Engineer: The target is a LacI family transcriptional regulator from Arthrobacter nitrophenolicus: MPAVLADPAPALNAVLAHLARQGHTKVAYARSTAPLGWNSRTETRAVEDAAGRNMEVTLLGPFLPTVESGFAATAEVLRTTAAACVASSTVLALGMLERCKQMGLSVPGQLSLIGCEDNMGATFCSPSLTTLSTPLEEVGLAAARMVTAMVGGSAGAGLRVVVPTALTLRASTAA

The starting nanobody, numbered sequentially along its chain, is: EVQLVESGGGLVQAGGSLRLSCVASGIDLSLYAMAWYRQPPGNERDWVATIRGDRPNYADSVKGRFTVSRDNAKNTLYLQMNSLEPEDTATYYCWDLREDIWGQGTLVTVSS

This is the structural model for those sequences.
Amino acid sequence: MPAVLADPAPALNAVLAHLARQGHTKVAYARSTAPLGWNSRTETRAVEDAAGRNMEVTLLGPFLPTVESGFAATAEVLRTTAAACVASSTVLALGMLERCKQMGLSVPGQLSLIGCEDNMGATFCSPSLTTLSTPLEEVGLAAARMVTAMVGGSAGAGLRVVVPTALTLRASTAA
Amino acid sequence: EVQLVESGGGLVQAGGSLRLSCVASGIDLSLYAMAWYRQPPGNERDWVATIRGDRPNYADSVKGRFTVSRDNAKNTLYLQMNSLEPEDTATYYCWDLREDIWGQGTLVTVSS
């Protein structure tokens, strides 16, 4: 079955570079049991590669992509010295935001939070959530190219199209 | 065992100052996020301040009047309370966010 796959590296590189410019040397990565693309061996390798020699990344989880699991993920981040956390599911990050409010932890002041997969929840939460996602236009173009290749007879069932990911900065990370 | 022991409460006149201490044993305070909460008589516990590393965060009702700080050598969390008002009357608790452990509380009474 042909597929469109996300390449997590560009967005991860961008957010880790942003965090480094803000003075972070330690970042937590809260893995989720969410579907492929943001919870695979490829994702973990991309995080480790993006961190390079300049950043210590602590892998946490995996967690269910639920608000309740965000409470547990917050507790795990607080067991580290990292002041920034990338949650590989935006629902998980939203649960973490809620827990931070309950605990009096300021976001981004005492913990910067990043979610994955951009959705309406990321824009309507407070603070609004910085996200890593695949731009819809790029996905649409990749899908159109796949259909064209299949109609033209040049593509097999094993066709894979990889699209880049992008960072959208919002208020959950420092300016 | 982990224990948190608050002290420094007492009776003080409005406008006065008081410094609360929370001494920790069994954990290293320097590694943890810590908070102060207060429970006014007949009410639920309210968040007062949270410190993580050297970064504090305060409830709006106490900003500019209260200061949270930490002495890592003494393994002690402090709450400096200035310009006290009768509405600050409460039992004050320290809380270890990581272990979800509370102290026994220390009573602060602010008379008008």

Analyst: No binder here has been made or tested; all structures and binding effects are computed predictions.

Engineer: Sort L97N, in CDR3, into one of three bins: stronger binder, weaker binder, or no change.

Analyst: Weaker binder, as predicted against the starting design, which remains the incumbent. The binder's Leu97 rests against target Leu78 and Met103, and asparagine touches both as well. The likely cost is chemical: a polar amide is a poorer partner for two greasy side chains.

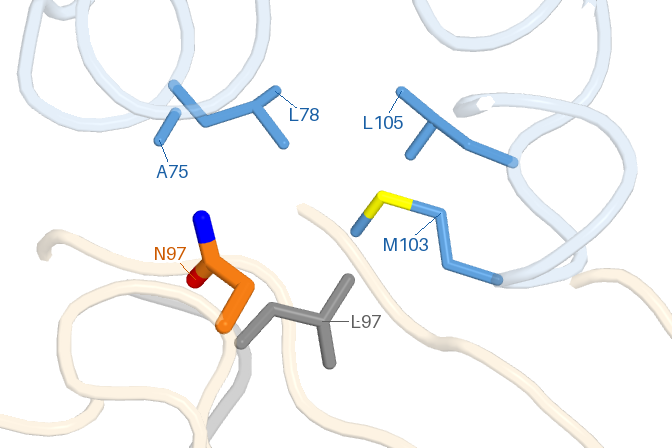
L97N near target Leu78 and Met103, with the old side chain gray, the new one orange and target residues blue. These views use one predicted model apiece and draw its polar contacts as dashes; the text follows the consensus of the predictions, so the two can differ.

Engineer: Up, down, or flat: binding after L31M, in CDR1?

Analyst: Flat, in the prediction. The binder's Leu31 only grazes target Leu78, while methionine lies against target Thr81. Trading one modest contact for another seems to gain nothing, so Leu31 stays.

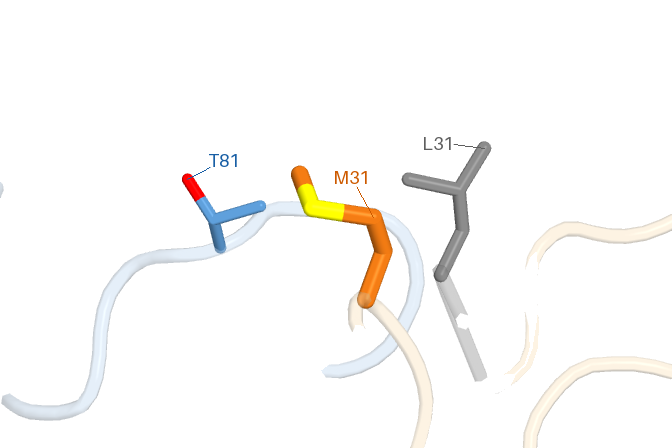
L31M beside target Thr81.

Engineer: How does R52N, in CDR2, look for binding?

Analyst: Very poor; predicted binding deteriorates sharply. The binder's Arg52 hydrogen-bonds to the backbone of target Val77, Thr80, Ala82 and Gln110 and lies along target Leu78 and Leu105. With asparagine, no reliable binding arrangement emerges. A short polar side chain probably offers neither arginine's reach nor its nonpolar stem.

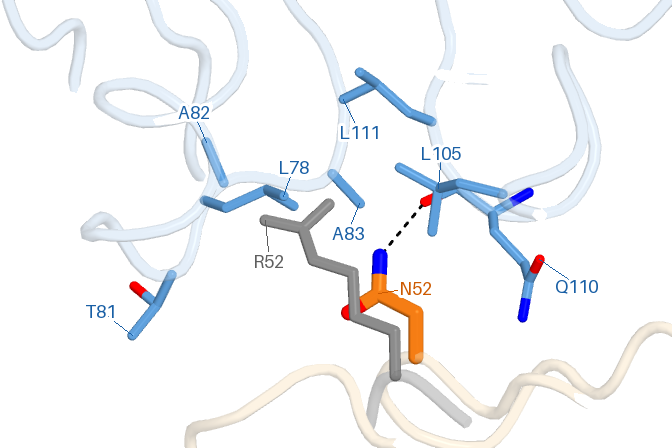
R52N amid target Leu78, Ala82, Leu105 and Gln110.

Engineer: Should I prioritize R52P when choosing which binders to make?

Analyst: No; expected binding falls steeply, and the variant cannot be placed on the target with any certainty. Proline gives up arginine's hydrogen bonds, and it also restricts the backbone, which may distort CDR2.

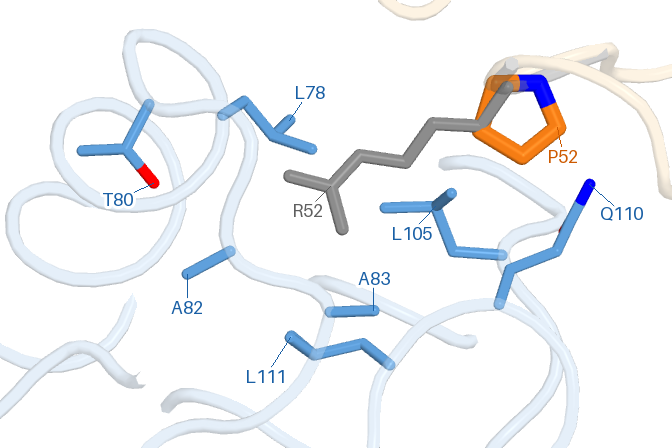
R52P laid onto the earlier design's pose, near target Leu78, Thr80, Ala82 and Gln110.

Engineer: Which bin does N57D, in CDR2, belong in: stronger, weaker, or no change?

Analyst: Much weaker, by prediction. The binder's Asn57 hydrogen-bonds to the backbone of target Gly104, whereas the aspartate variant has no dependable pose. Aspartate is almost the same size, but it is negative and lacks the amide donor, so it would plausibly be a bad match for a backbone carbonyl.

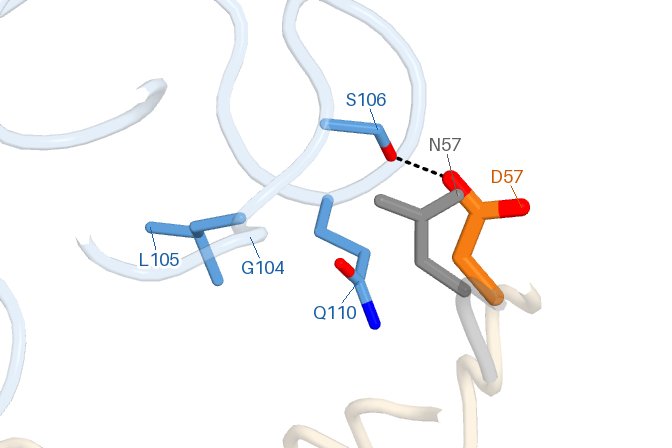
N57D next to target Gly104 and Ser106.

Engineer: Does binding go up, down, or stay flat after R52M?

Analyst: Down, as modelled, though less than with asparagine or proline. Methionine keeps contact with target Leu78 and Leu105 and also meets target Ala83 and Gln110, but arginine's hydrogen bonds are gone. Its nonpolar chain apparently replaces part of what arginine does. The starting design is still the incumbent.

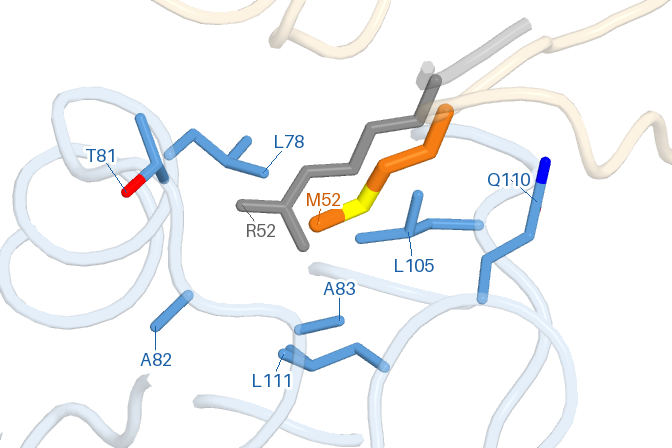
R52M amid target Leu78, Ala83, Leu105 and Gln110.

Engineer: How does P56I, in CDR2, look?

Analyst: Promising: predicted binding improves, and this variant becomes the incumbent. Proline and isoleucine both just brush target Gln110. The gains are nearby, where the binder's Thr50 now meets target Leu105 and its Arg55 settles against target Gly109. Replacing proline may let the loop seat more closely.

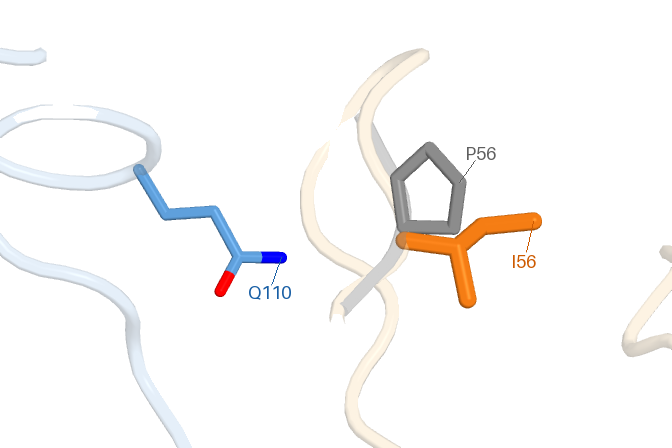
P56I beside target Gln110.

Engineer: Should I prioritize T50R with R52F, both in CDR2?

Analyst: No, deprioritize the pair; computed binding drops far below the incumbent's, with no trustworthy pose. The binder's Thr50 sits against target Gly104 and Leu105, bonds to the backbone of target Met103, and uses its own backbone to bond with target Gln110. Arginine may crowd that spot, and phenylalanine cannot make Arg52's side-chain hydrogen bonds. Either swap or both could be responsible.

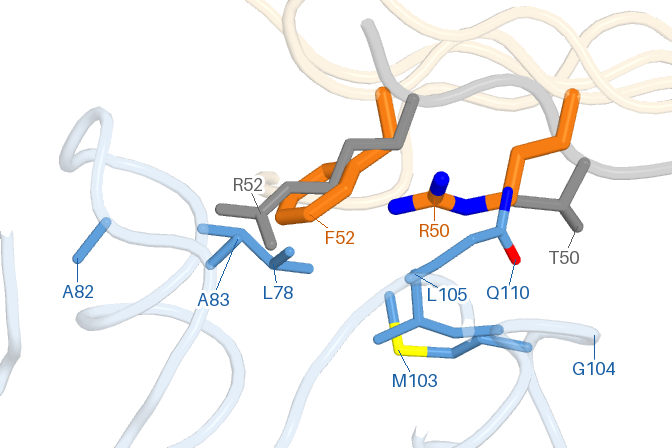
T50R and R52F near target Leu78, Met103, Gly104 and Gln110.

Engineer: Sort S30N, in CDR1: stronger, weaker, or no change?

Analyst: Stronger, the prediction says, so it joins P56I in the incumbent. Neither serine nor asparagine holds a lasting contact with the target. Elsewhere, the binder's Tyr32 gains contact with target Thr81, and its Asp100 forms a salt bridge with target Arg99. Meanwhile binder Arg55 eases off target Gly109, and binder Leu97 leaves target Leu78. The benefit looks indirect, and the contacts don't reveal how it arises.

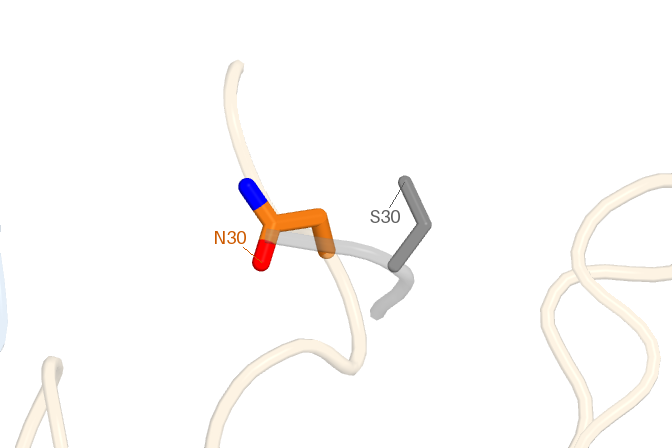
S30N with the old binder laid onto the new pose and no target residue close enough to draw.

Engineer: Up, down, or flat after N57Q?

Analyst: Far down, as computed, with no credible placement on the target. In the incumbent, Asn57 bonds to the backbone of target Gly104 and touches target Ser106. Glutamine keeps the amide but is one carbon longer. Taken with aspartate, this suggests that both length and chemistry matter here.

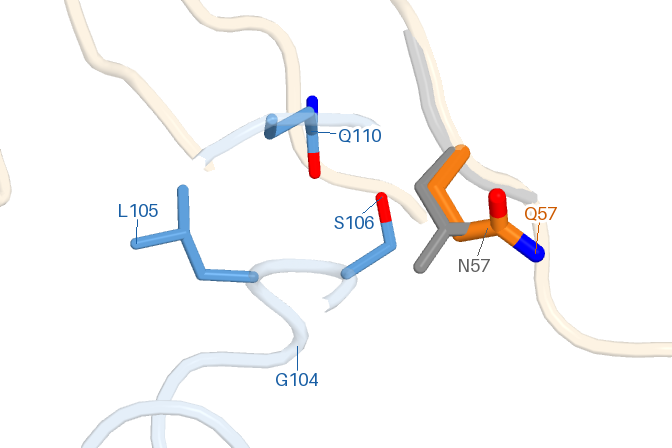
N57Q next to target Gly104 and Ser106.

Engineer: What is the outlook for T50W?

Analyst: Very poor; modelled binding deteriorates greatly and the pose becomes uncertain. The binder's Thr50 now bonds to the backbone of both target Met103 and Gly104, tucked close to target Leu105. Tryptophan lacks the hydroxyl and is probably too large for that close approach.

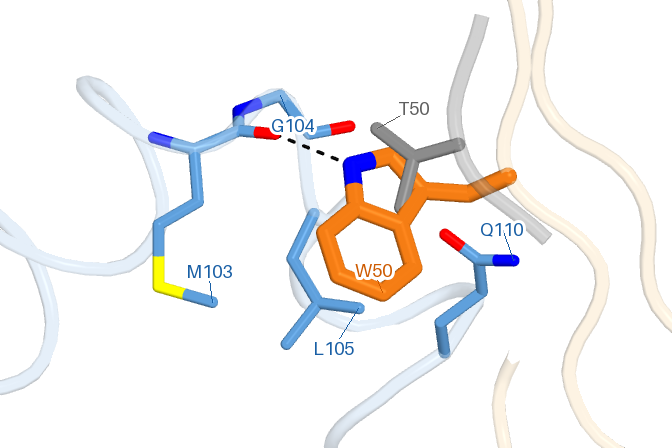
T50W by target Met103, Gly104 and Leu105.

Engineer: Should R52V be a priority?

Analyst: No particular reason; predicted binding is about unchanged, so Arg52 stays. Valine loses the hydrogen bonds to target Thr80, Ala82 and Gln110, keeping only the contact with target Leu105, which binder Leu97 lets go. Other binder residues may compensate: Tyr32 bonds to the backbone of target Thr81, Ala33 meets target Leu78, and Arg98's backbone bonds to target Arg79. Arginine's network therefore seems replaceable, at least in this incumbent.

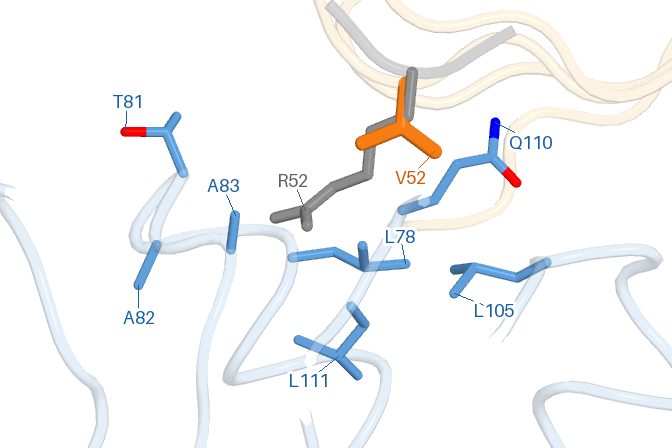
R52V amid target Leu78, Ala82, Leu105 and Gln110.

Engineer: Which bin takes A35F, in CDR1, together with R52K?

Analyst: Much weaker predicted binder. Phenylalanine presses against target Met103, which alanine scarcely reached. Lysine keeps contact with target Leu78 and Leu105 and bonds to target Gln110 through its own backbone, but loses arginine's bonds to the target backbone.

The binder's Trp47 gains contact with target Met103, and its Asn57 bonds to target Ser106 and Gln110. However, binder Tyr37 loses its hydrogen bond to target Gln102, and binder Thr50 loses those to target Gly104 and Gln110. The pair may shift the binder out of its fit, though neither swap can be singled out.

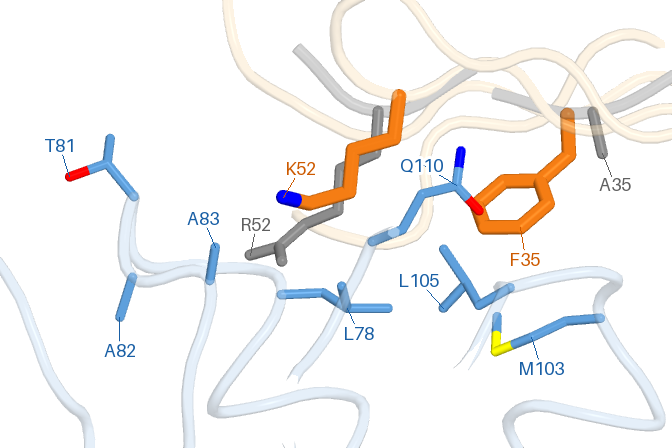
A35F and R52K near target Leu78, Met103, Leu105 and Gln110.

Engineer: Up, down, or flat for R52P, now alongside S30N and P56I?

Analyst: Far down again in the prediction, with no settled pose in place of Arg52's contacts. Valine also lacks arginine's hydrogen bonds and is tolerated in this same incumbent, which points toward proline's effect on the backbone.

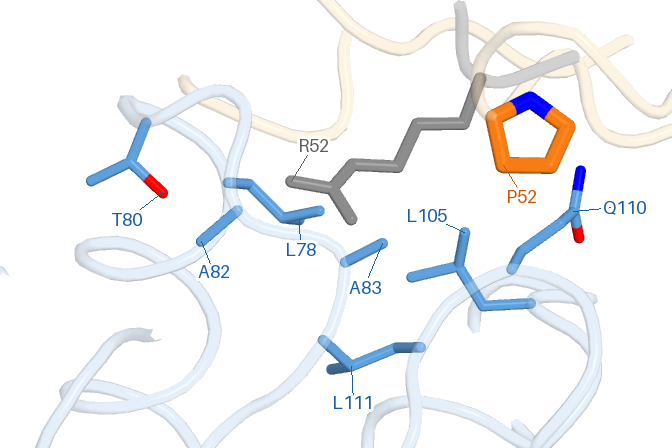
R52P overlaid on the earlier design's pose, beside target Leu78, Ala82, Leu105 and Gln110.

Engineer: How does Y32L in CDR1, combined with R55K in CDR2, look?

Analyst: Promising: expected binding improves, and both swaps enter the incumbent. Leucine gives up tyrosine's contact with target Thr81. Lysine keeps the hydrogen bond to target Gly109's backbone and the one from its own backbone to target Gln110, though it no longer leans on that glutamine. The binder's Trp95 gains contact with target Gln102. These changes don't clearly explain the improvement, and the credit belongs to the pair.

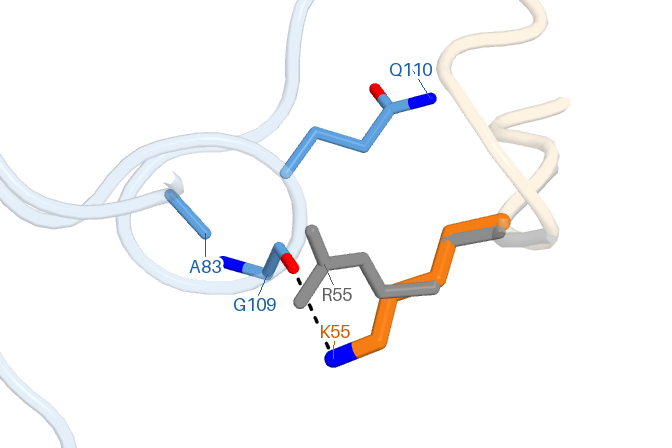
R55K beside target Gly109 and Gln110.

Engineer: Should I prioritize I56R with L97Q?

Analyst: No; predicted binding falls a long way. Arginine, like isoleucine, only skims target Gln110. Glutamine keeps leucine's contact with target Met103 and adds a hydrogen bond to its backbone. But binder Trp95 loses target Gln102, and binder Asp100 loses its salt bridge to target Arg99. Even relieving the like-charge approach of binder Arg98 to target Arg79 doesn't offset the change. A polar residue at 97 may unsettle CDR3, but I56R could contribute too.

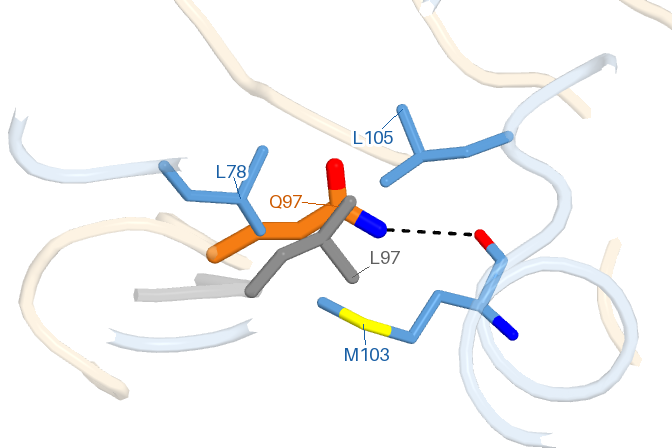
L97Q near target Leu78, Met103 and Leu105.

Engineer: Sort D100Q, in CDR3: stronger, weaker, or no change?

Analyst: Weaker, as modelled. The binder's Asp100 pairs with the positive charge of target Arg99, which neutral glutamine hardly contacts. Binder Lys55 also loses its bond to target Gly109, and binder Trp95 its contact with target Gln102. The salt bridge probably helps hold the binder in position, so Asp100 stays.

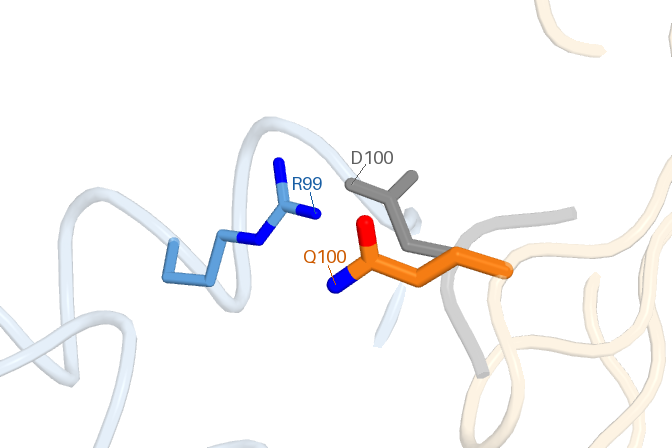
D100Q beside target Arg99.

Engineer: Up, down, or flat after L97M?

Analyst: Down, by prediction. Methionine reaches target Leu78 as well as Met103, and binder Lys55 gains contact with target Gln110. Yet Trp95 again parts from target Gln102, and Asp100's salt bridge breaks. Being nonpolar seems insufficient here; leucine's branched shape may position CDR3 better.

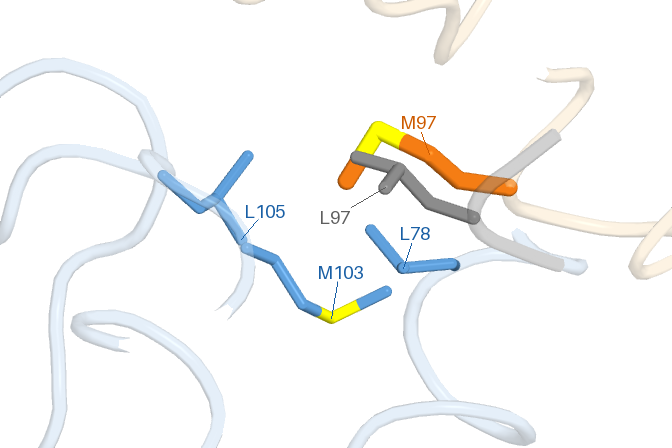
L97M near target Leu78, Met103 and Leu105.

Engineer: Which design is best overall?

Analyst: The incumbent carrying S30N, Y32L, R55K and P56I, which is predicted to bind far better than the start, with a confidently modelled interface: EVQLVESGGGLVQAGGSLRLSCVASGIDLNLLAMAWYRQPPGNERDWVATIRGDKINYADSVKGRFTVSRDNAKNTLYLQMNSLEPEDTATYYCWDLREDIWGQGTLVTVSS

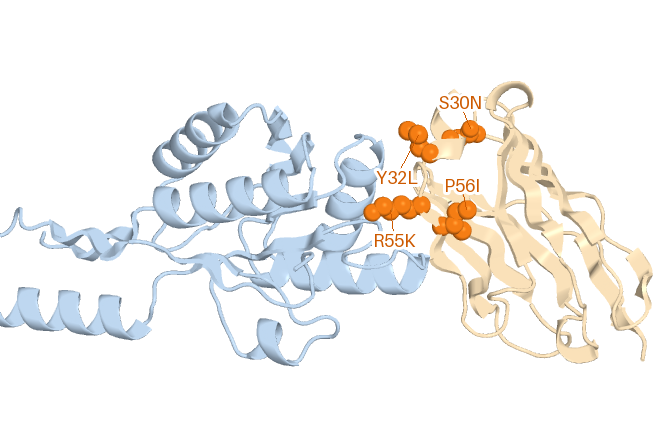
The final complex, with the target pale blue, the binder pale orange and side chains that differ from the start as orange spheres.

Engineer: What does this target want from a binder?

Analyst: The predictions favor a CDR2 that hydrogen-bonds to the target's backbone, mostly in its loops. That means a small threonine at 50 for target Met103 and Gly104, asparagine at 57 for target Gly104, and lysine or arginine at 55 for target Gly109. At 52, arginine reaches the backbone of target Val77, Thr80, Ala82 and Gln110, although valine does about as well. From the framework, Tyr37 bonds to target Gln102 and Trp47 lies against target Gly104.

In CDR3, they favor nonpolar cover for target Met103 from Trp95 and Leu97, with acidic residues facing the arginines: binder Glu99 opposite target Arg79, and binder Asp100 opposite target Arg99. The retained swaps lie at the edge of the interface or outside it, and they preserve that core.

The predictions disfavor bulk at binder position 50; proline, asparagine or methionine at 52; even close relatives of asparagine at 57; replacing Leu97 with an amide or methionine; and removing the charge at 100.